Q: What are the target and the starting binder?

A: The target is a nuclease from Mycoplasmopsis meleagridis: MISLISLLFITSSCNNNFDKPFYKIVSNEIWDIHDGDTFKVTKNKQNYTIRLFGIDTPEINFVKNKIKTNYAIKARTFTENFLKNSPIELTYLKKDFYGRYVCLVKNSKNEDLVYKIALNGFGIVRYADDENYKNPFYIADEELKVYIQKLMTAEKIAKKNKIGIWSNEKLYTKIYS

The starting design is a 63-residue minibinder: QTNDGGGYTPEEKMRYMIQPLIYKLEDKLKYLQDDDESANSPEGQAKMAIIKEIIAELKKMLD

Backbone model:
Amino acid sequence: MISLISLLFITSSCNNNFDKPFYKIVSNEIWDIHDGDTFKVTKNKQNYTIRLFGIDTPEINFVKNKIKTNYAIKARTFTENFLKNSPIELTYLKKDFYGRYVCLVKNSKNEDLVYKIALNGFGIVRYADDENYKNPFYIADEELKVYIQKLMTAEKIAKKNKIGIWSNEKLYTKIYS
Amino acid sequence: QTNDGGGYTPEEKMRYMIQPLIYKLEDKLKYLQDDDESANSPEGQAKMAIIKEIIAELKKMLD
């Protein structure tokens, strides 16, 4: 169970360790940057799939949605370039249903990846709900609720300034359809 | 002991599977509403009505 003692303590730790890095990693430990919100890390001979907290970047679909795939590649490239500024600090929040490690991510320039993705219009705020406790992605931790509001503000700024996926009024719905 | 991300009850697993489906259907609904051809055709309107019904049923499962 619990070597993941970490699974049980992770839930507790997520509530209380919001601003503490889980790992420090360097760029050669990061591989398979799958898309803008997901990448893989090998640390201490263990493989981890890292999923960014509270953000949903477009996924690649070469077959059906060329516009979605174009913006998915832009988001992936942004994340890739961000992660070149090592060391990278991972703040572990929880393990999701798929076994992915849900994290916040900072680089050596003290930049916040999740926040930057939202602010630059590379993704939408999703999978982090601060209002409806019946939503399975509801967040009870008050510090994380404050962080969710910061992300929503960044998204609002990107929308207002027509940045990235918000660059015209119908683009967003074509990308996420 | 489990190494598969255990600690999720069957009900929790169901809920974590349903919510992303709701997001996907809501995204599709928004696309159809913003597409003038779909929004103004009987076929598009019927499709949107069916999607709204499915979303409502999925949300009931989260109650």

Q: Where do they meet?

A: The binder's first helix lies across target loops carrying Phe97, Arg126, Tyr127 and Lys134 to Phe137, and reaches a target helix around Thr173. All structures and binding effects here are computed, and none has been checked by experiment. Each variant changes the binder and is compared with the baseline, the best design so far.

Q: What happens with glutamine in place of Met17, in the first helix?

A: Predicted affinity is essentially unchanged. Methionine rests against the target's Phe97, and glutamine, polar but similar in length, does the same. This contact apparently does not require a hydrophobic side chain. The baseline keeps methionine.

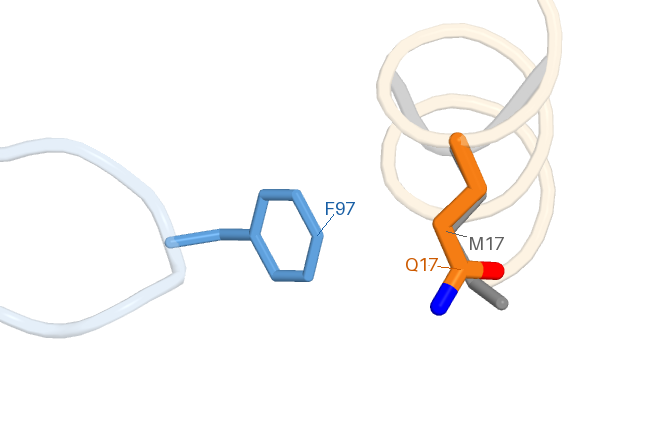
Glutamine in place of Met17 beside Phe97, with the old side chain gray, the new one orange and target residues blue. Dashes in these pictures mark polar contacts in a single prediction; the discussion ignores those that don't recur across predictions.

Q: And glutamine in place of its neighbor, Tyr16?

A: This variant is predicted to bind far worse. Tyrosine lies against the target's Phe97, Pro136 and Phe137 and hydrogen-bonds to the Pro136 backbone. With glutamine, no reliable binding arrangement emerges, probably because it cannot cover that hydrophobic patch as a ring does. Tyr16 stays.

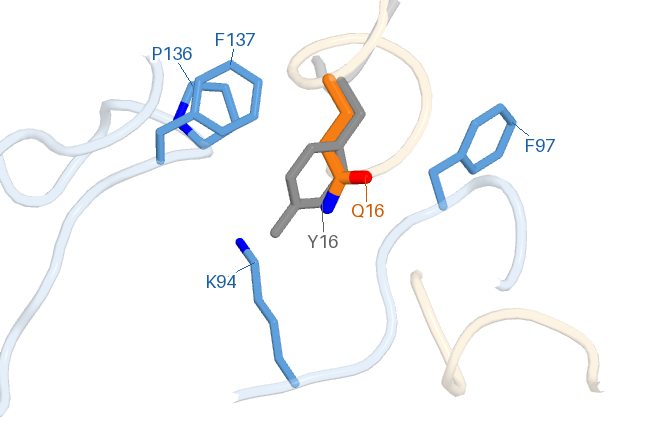
Glutamine in place of Tyr16, with the target's Phe97, Pro136 and Phe137.

Q: What about asparagine in place of Gly6, in the opening loop, with lysine in place of Asp34, in the first helix?

A: The modelled interface improves. Gly6 has no stable contact, whereas asparagine hydrogen-bonds to the backbone of the target's Phe97. Lys34 gives up aspartate's backbone hydrogen bond to the target's Lys170, but touches Thr173 and forms a salt bridge with Glu169. Either change could be responsible, and both enter the baseline.

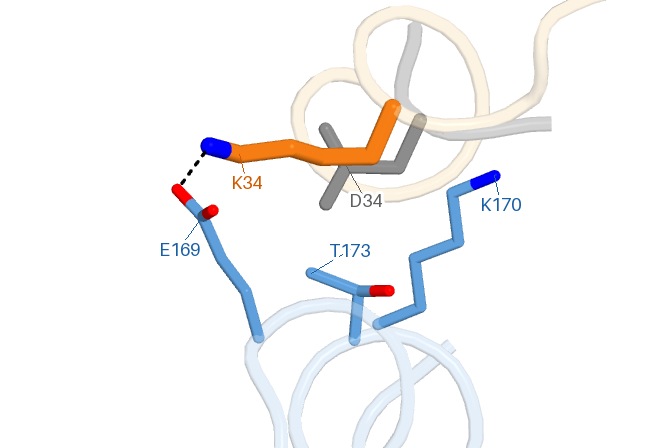
Lysine in place of Asp34, with the target's Glu169, Lys170 and Thr173.

Q: How does glutamine in place of Asp27, in the first helix, fare?

A: Predicted affinity decreases sharply. Aspartate forms a salt bridge with the target's Arg126 and sits against Tyr176, while the variant has no dependable placement on the target. Glutamine is longer and neutral, so losing the charge pair is a likely cause. The baseline retains aspartate.

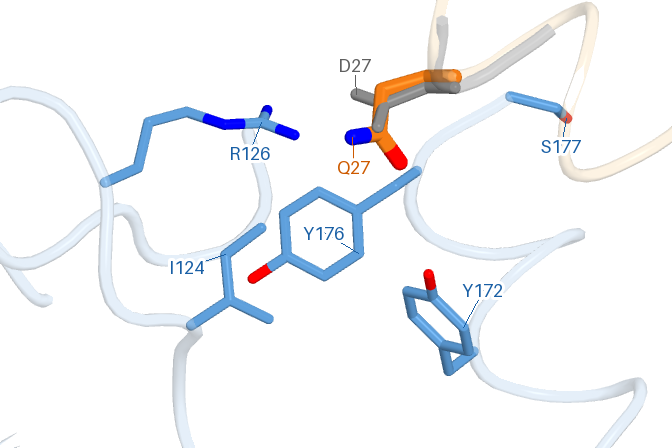
Glutamine in place of Asp27, overlaid on the baseline's pose, near the target's Arg126 and Tyr176.

Q: Suppose there is lysine in place of Gln1 and tryptophan in place of Tyr16?

A: The design is predicted to bind worse, and neither change is kept. Position 1 makes no lasting contact either way. Tryptophan covers tyrosine's patch and reaches the target's Asp96, but lacks the hydrogen bond to Pro136. The binder also loses Tyr23's hydrogen bond to the target's Asn135, Leu62's contact with Pro136 and Asp63's salt bridge with Lys134. The larger ring may shift the binder, although it is not tested alone.

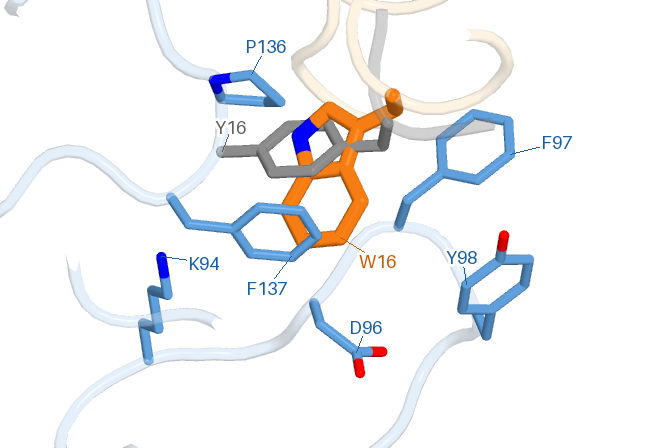
Tryptophan in place of Tyr16, with the target's Asp96, Phe97, Pro136 and Phe137.

Q: What comes of leucine in place of Tyr8, in the opening loop, and arginine in place of Tyr31, in the first helix?

A: The modelled interface deteriorates greatly. Leucine still touches the target's Phe97, but loses tyrosine's contact with Asp96 and its hydrogen bond to the Lys95 backbone. Arg31 keeps the target's Thr173 and Ser177, hydrogen-bonding to the latter, but leaves Lys174. Nearby, the binder's Lys30, Lys34 and Asp36 lose interactions with the target's Tyr172, Glu169 and Lys170, respectively. The blame cannot be divided, and both tyrosines stay.

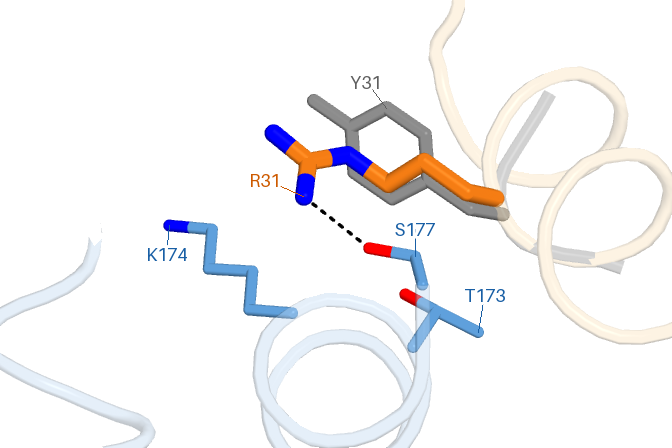
Arginine in place of Tyr31, with the target's Thr173, Lys174 and Ser177.

Q: And phenylalanine in place of Tyr31?

A: It is predicted to bind about as well. Both rings lie against the target's Thr173, Lys174 and Ser177, which suggests that the hydroxyl adds little. The baseline is unchanged.

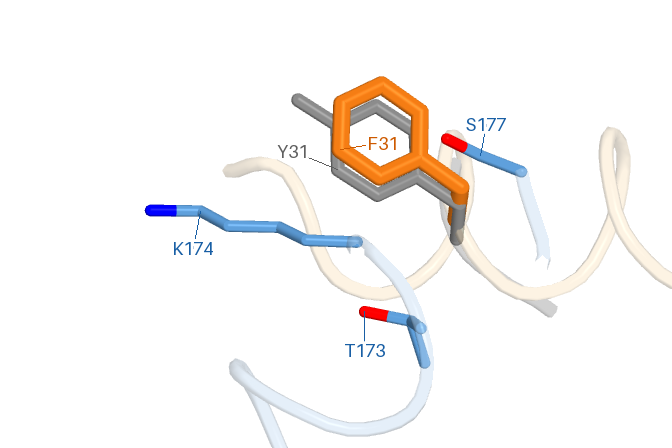
Phenylalanine in place of Tyr31, with the target's Thr173, Lys174 and Ser177.

Q: What about glycine in place of Asn6, together with glutamine in place of Tyr16?

A: Predicted affinity decreases steeply, and the variant is dropped. It has no credible bound position, having given up both the side chain that bonds to the target's Phe97 backbone and the ring over Pro136 and Phe137. Gln16 alone has a similar effect, so this says little about position 6.

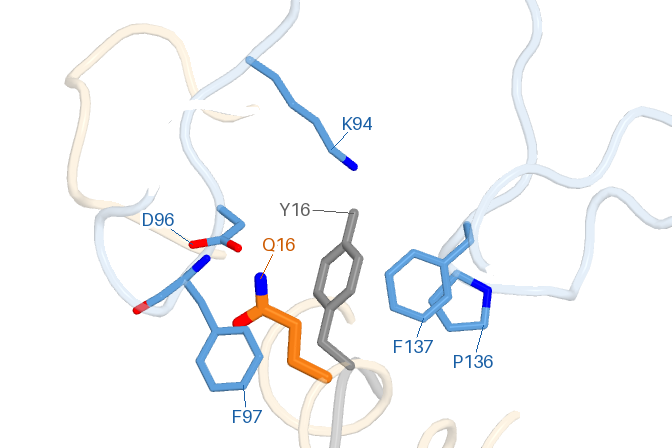
Glutamine in place of Tyr16, overlaid on the baseline's pose, near the target's Phe97, Pro136 and Phe137.

Q: How about aspartate in place of Gln19, in the first helix, and alanine in place of Leu62, in the third?

A: The pair is predicted to bind much worse. In the baseline, Gln19 lies along the target's Asn135, Pro136 and Phe137, and Leu62 also meets Pro136. The variant's placement is too uncertain to assign contacts. Shortening both side chains and adding a charge beside a largely nonpolar patch could each hurt. Neither change is adopted.

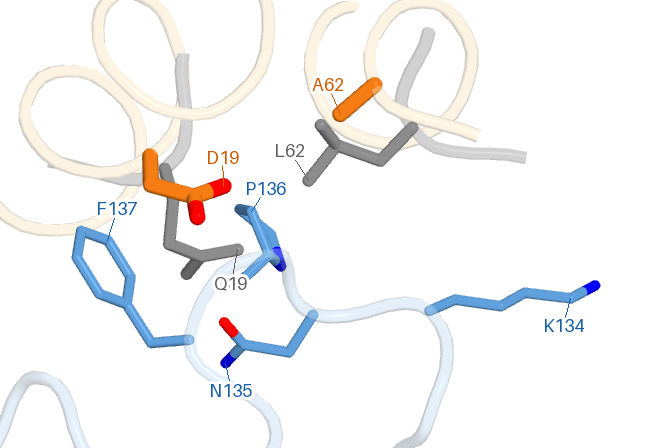
Aspartate in place of Gln19 and alanine in place of Leu62, overlaid on the baseline's pose, near the target's Lys134 to Phe137.

Q: What follows from histidine in place of Tyr31 and phenylalanine in place of Asp63, the binder's C-terminal residue?

A: The modelled interface deteriorates severely, leaving no well-defined complex. Histidine offers a smaller, more polar ring to the target's helix at Thr173, and phenylalanine cannot reproduce Asp63's salt bridge with the target's Lys134. Either might matter, and the baseline stands.

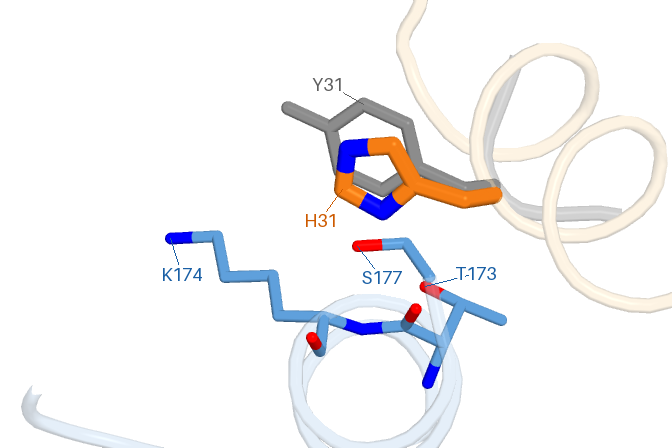
Histidine in place of Tyr31, overlaid on the baseline's pose, near the target's Thr173, Lys174 and Ser177.

Q: What does glutamate in place of Pro20, midway along the first helix, do?

A: Predicted affinity increases. Proline touches the target's Tyr127 and Phe137. Glutamate keeps Phe137 and trades Tyr127 for Tyr98, which it both leans on and hydrogen-bonds to, although the binder's Tyr23 loses its bond to the target's Asn135. The new bond may explain the gain, and removing a proline may also steady the helix. Glu20 joins the baseline.

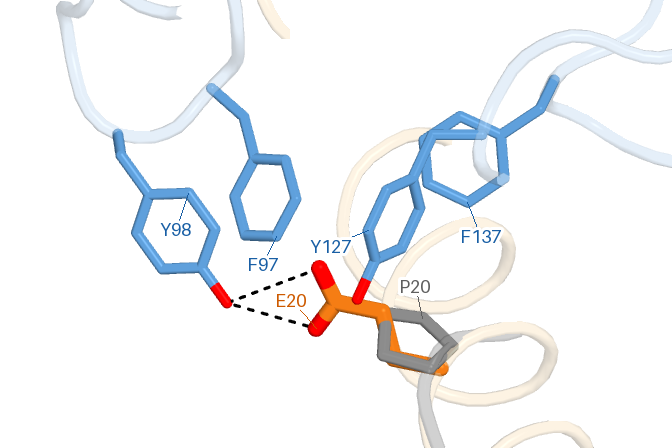
Glutamate in place of Pro20, with the target's Tyr98, Tyr127 and Phe137.

Q: With Glu20 present, what about phenylalanine in place of Tyr31?

A: Predicted affinity holds level. The ring again preserves the contacts with the target's Thr173, Lys174 and Ser177, and tyrosine remains in the baseline.

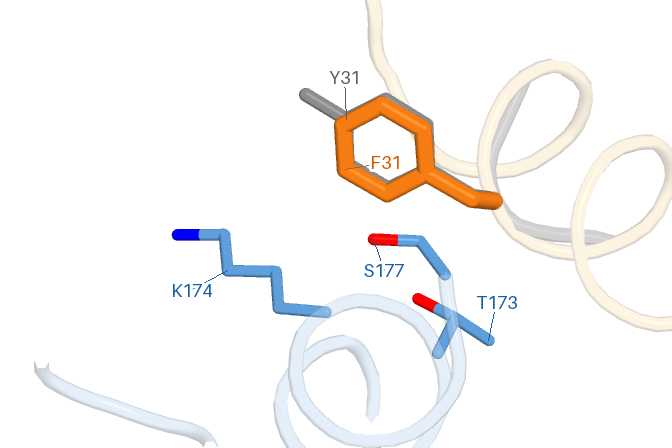
Phenylalanine in place of Tyr31, beside the target's Thr173, Lys174 and Ser177.

Q: And aspartate back in place of Lys34?

A: The modelled interface is about as good. In this baseline, lysine touches only the target's Thr173, without the Glu169 salt bridge. Aspartate contacts Lys170 and Thr173, hydrogen-bonding to the former through backbone and also to the latter. Tolerance of either charge hints that Asn6 supplied the earlier gain, though Glu20 has arrived since. Lys34 stays.

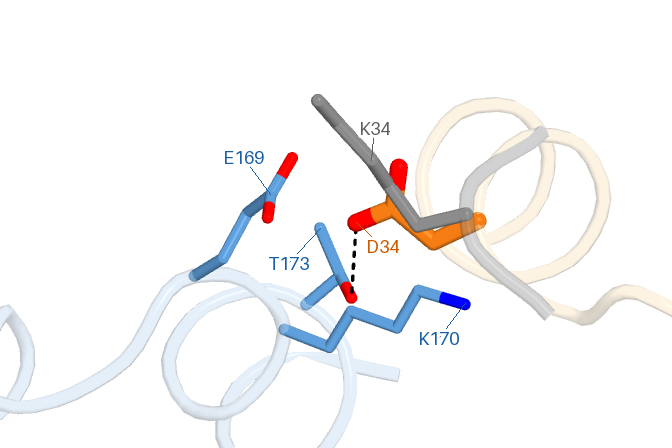
Aspartate in place of Lys34, with the target's Glu169, Lys170 and Thr173.

Q: What about lysine in place of Arg15, in the first helix, with glutamate in place of Lys47, in the third?

A: There is no real change in predicted affinity. Lys15 keeps arginine's contact with the target's Pro136 but drops its hydrogen bond to the Lys134 backbone, which therefore seems dispensable. Position 47 has no persistent target contact with either charge. Neither change is carried forward.

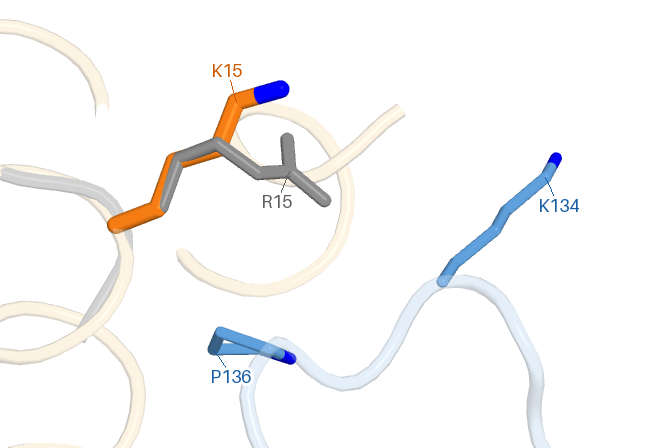
Lysine in place of Arg15, with the target's Lys134 and Pro136.

Q: And lysine in place of Arg15 combined with phenylalanine in place of Tyr31?

A: This too is predicted to bind much like the baseline, which stays. Lys15 again touches the target's Pro136 without bonding to Lys134, and Phe31 keeps tyrosine's contacts. The binder's Tyr23 regains its hydrogen bond to the target's Asn135, with no evident net benefit.

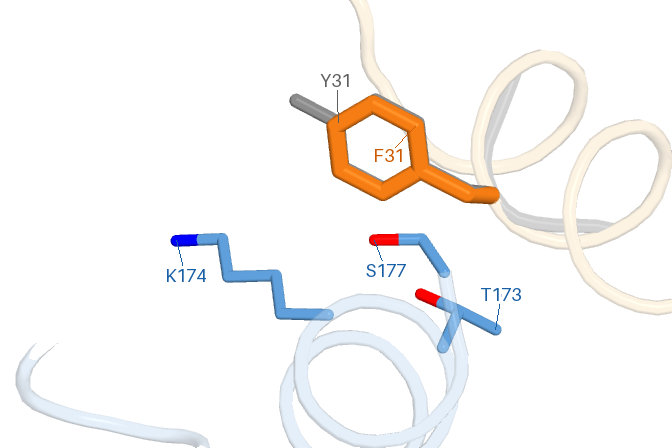
Phenylalanine in place of Tyr31, shown with the target's Thr173, Lys174 and Ser177.

Q: How does aspartate in place of Leu62 fare?

A: Predicted affinity decreases drastically, and no convincing complex forms. Leucine gives the target's Pro136 a nonpolar partner, which a short, charged side chain would replace poorly. It may also help hold the binder's helices together. Leu62 is retained.

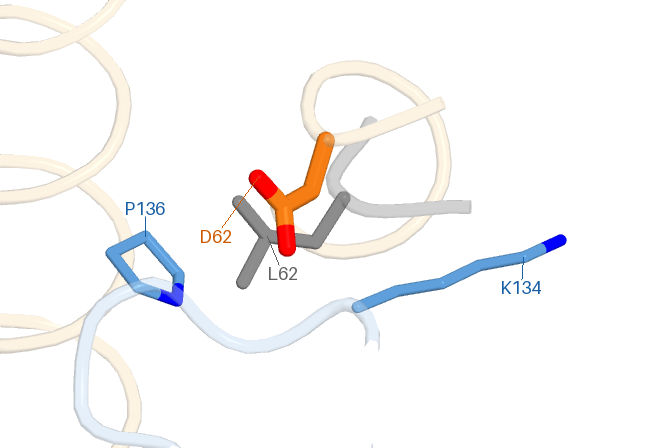
Aspartate in place of Leu62, with the target's Lys134 and Pro136.

Q: What happens with leucine in place of Tyr8 and serine in place of Asp27?

A: The variant is predicted to bind far worse and is set aside. Its position on the target is unresolved. Leucine lacks the hydroxyl for a hydrogen bond to the target's Lys95 backbone, and serine cannot form the salt bridge with Arg126. The result fits a need for Asp27's charge, but Leu8 is never tested alone.

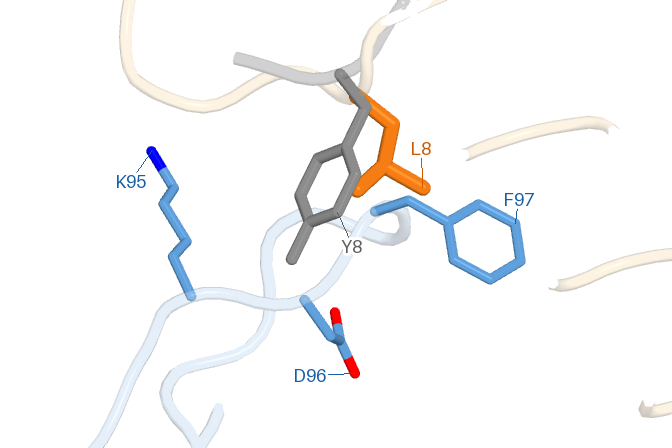
Leucine in place of Tyr8, overlaid on the baseline's pose, near the target's Lys95, Asp96 and Phe97.

Q: Which design is best overall?

A: The one carrying Asn6, Glu20 and Lys34, which is predicted to bind better than the start: QTNDGNGYTPEEKMRYMIQELIYKLEDKLKYLQKDDESANSPEGQAKMAIIKEIIAELKKMLD

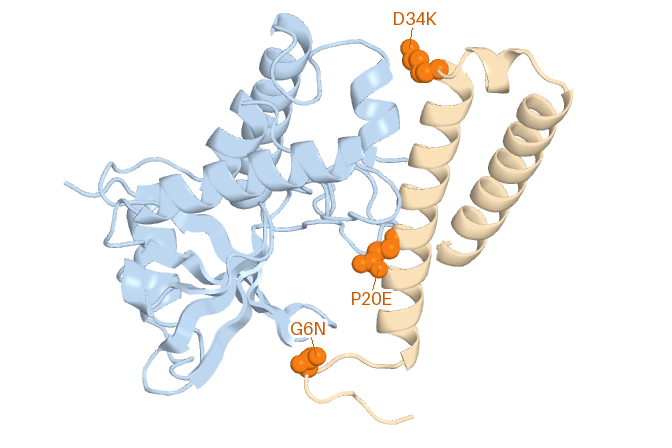
The final complex, with the target pale blue, the binder pale orange and side chains that differ from the start as orange spheres.

Q: What does this target want from a binder?

A: The predictions favor nonpolar cover for the target's Phe97, Pro136 and Phe137, supplied by the binder's Tyr16 and Leu62, and a negative charge at binder position 27 facing the target's Arg126. They also favor Glu20 reaching the target's Tyr98, and probably Asn6 bonding to the Phe97 backbone. Binder position 31 accepts tyrosine or phenylalanine, while 15, 17 and 34 tolerate the alternatives tried.

The clearest changes to avoid in the binder are glutamine at 16 or 27 and aspartate at 62. Tryptophan at 16, arginine or histidine at 31, and replacements for Tyr8, Gln19 or Asp63 also look unfavorable, but that evidence comes only from paired changes.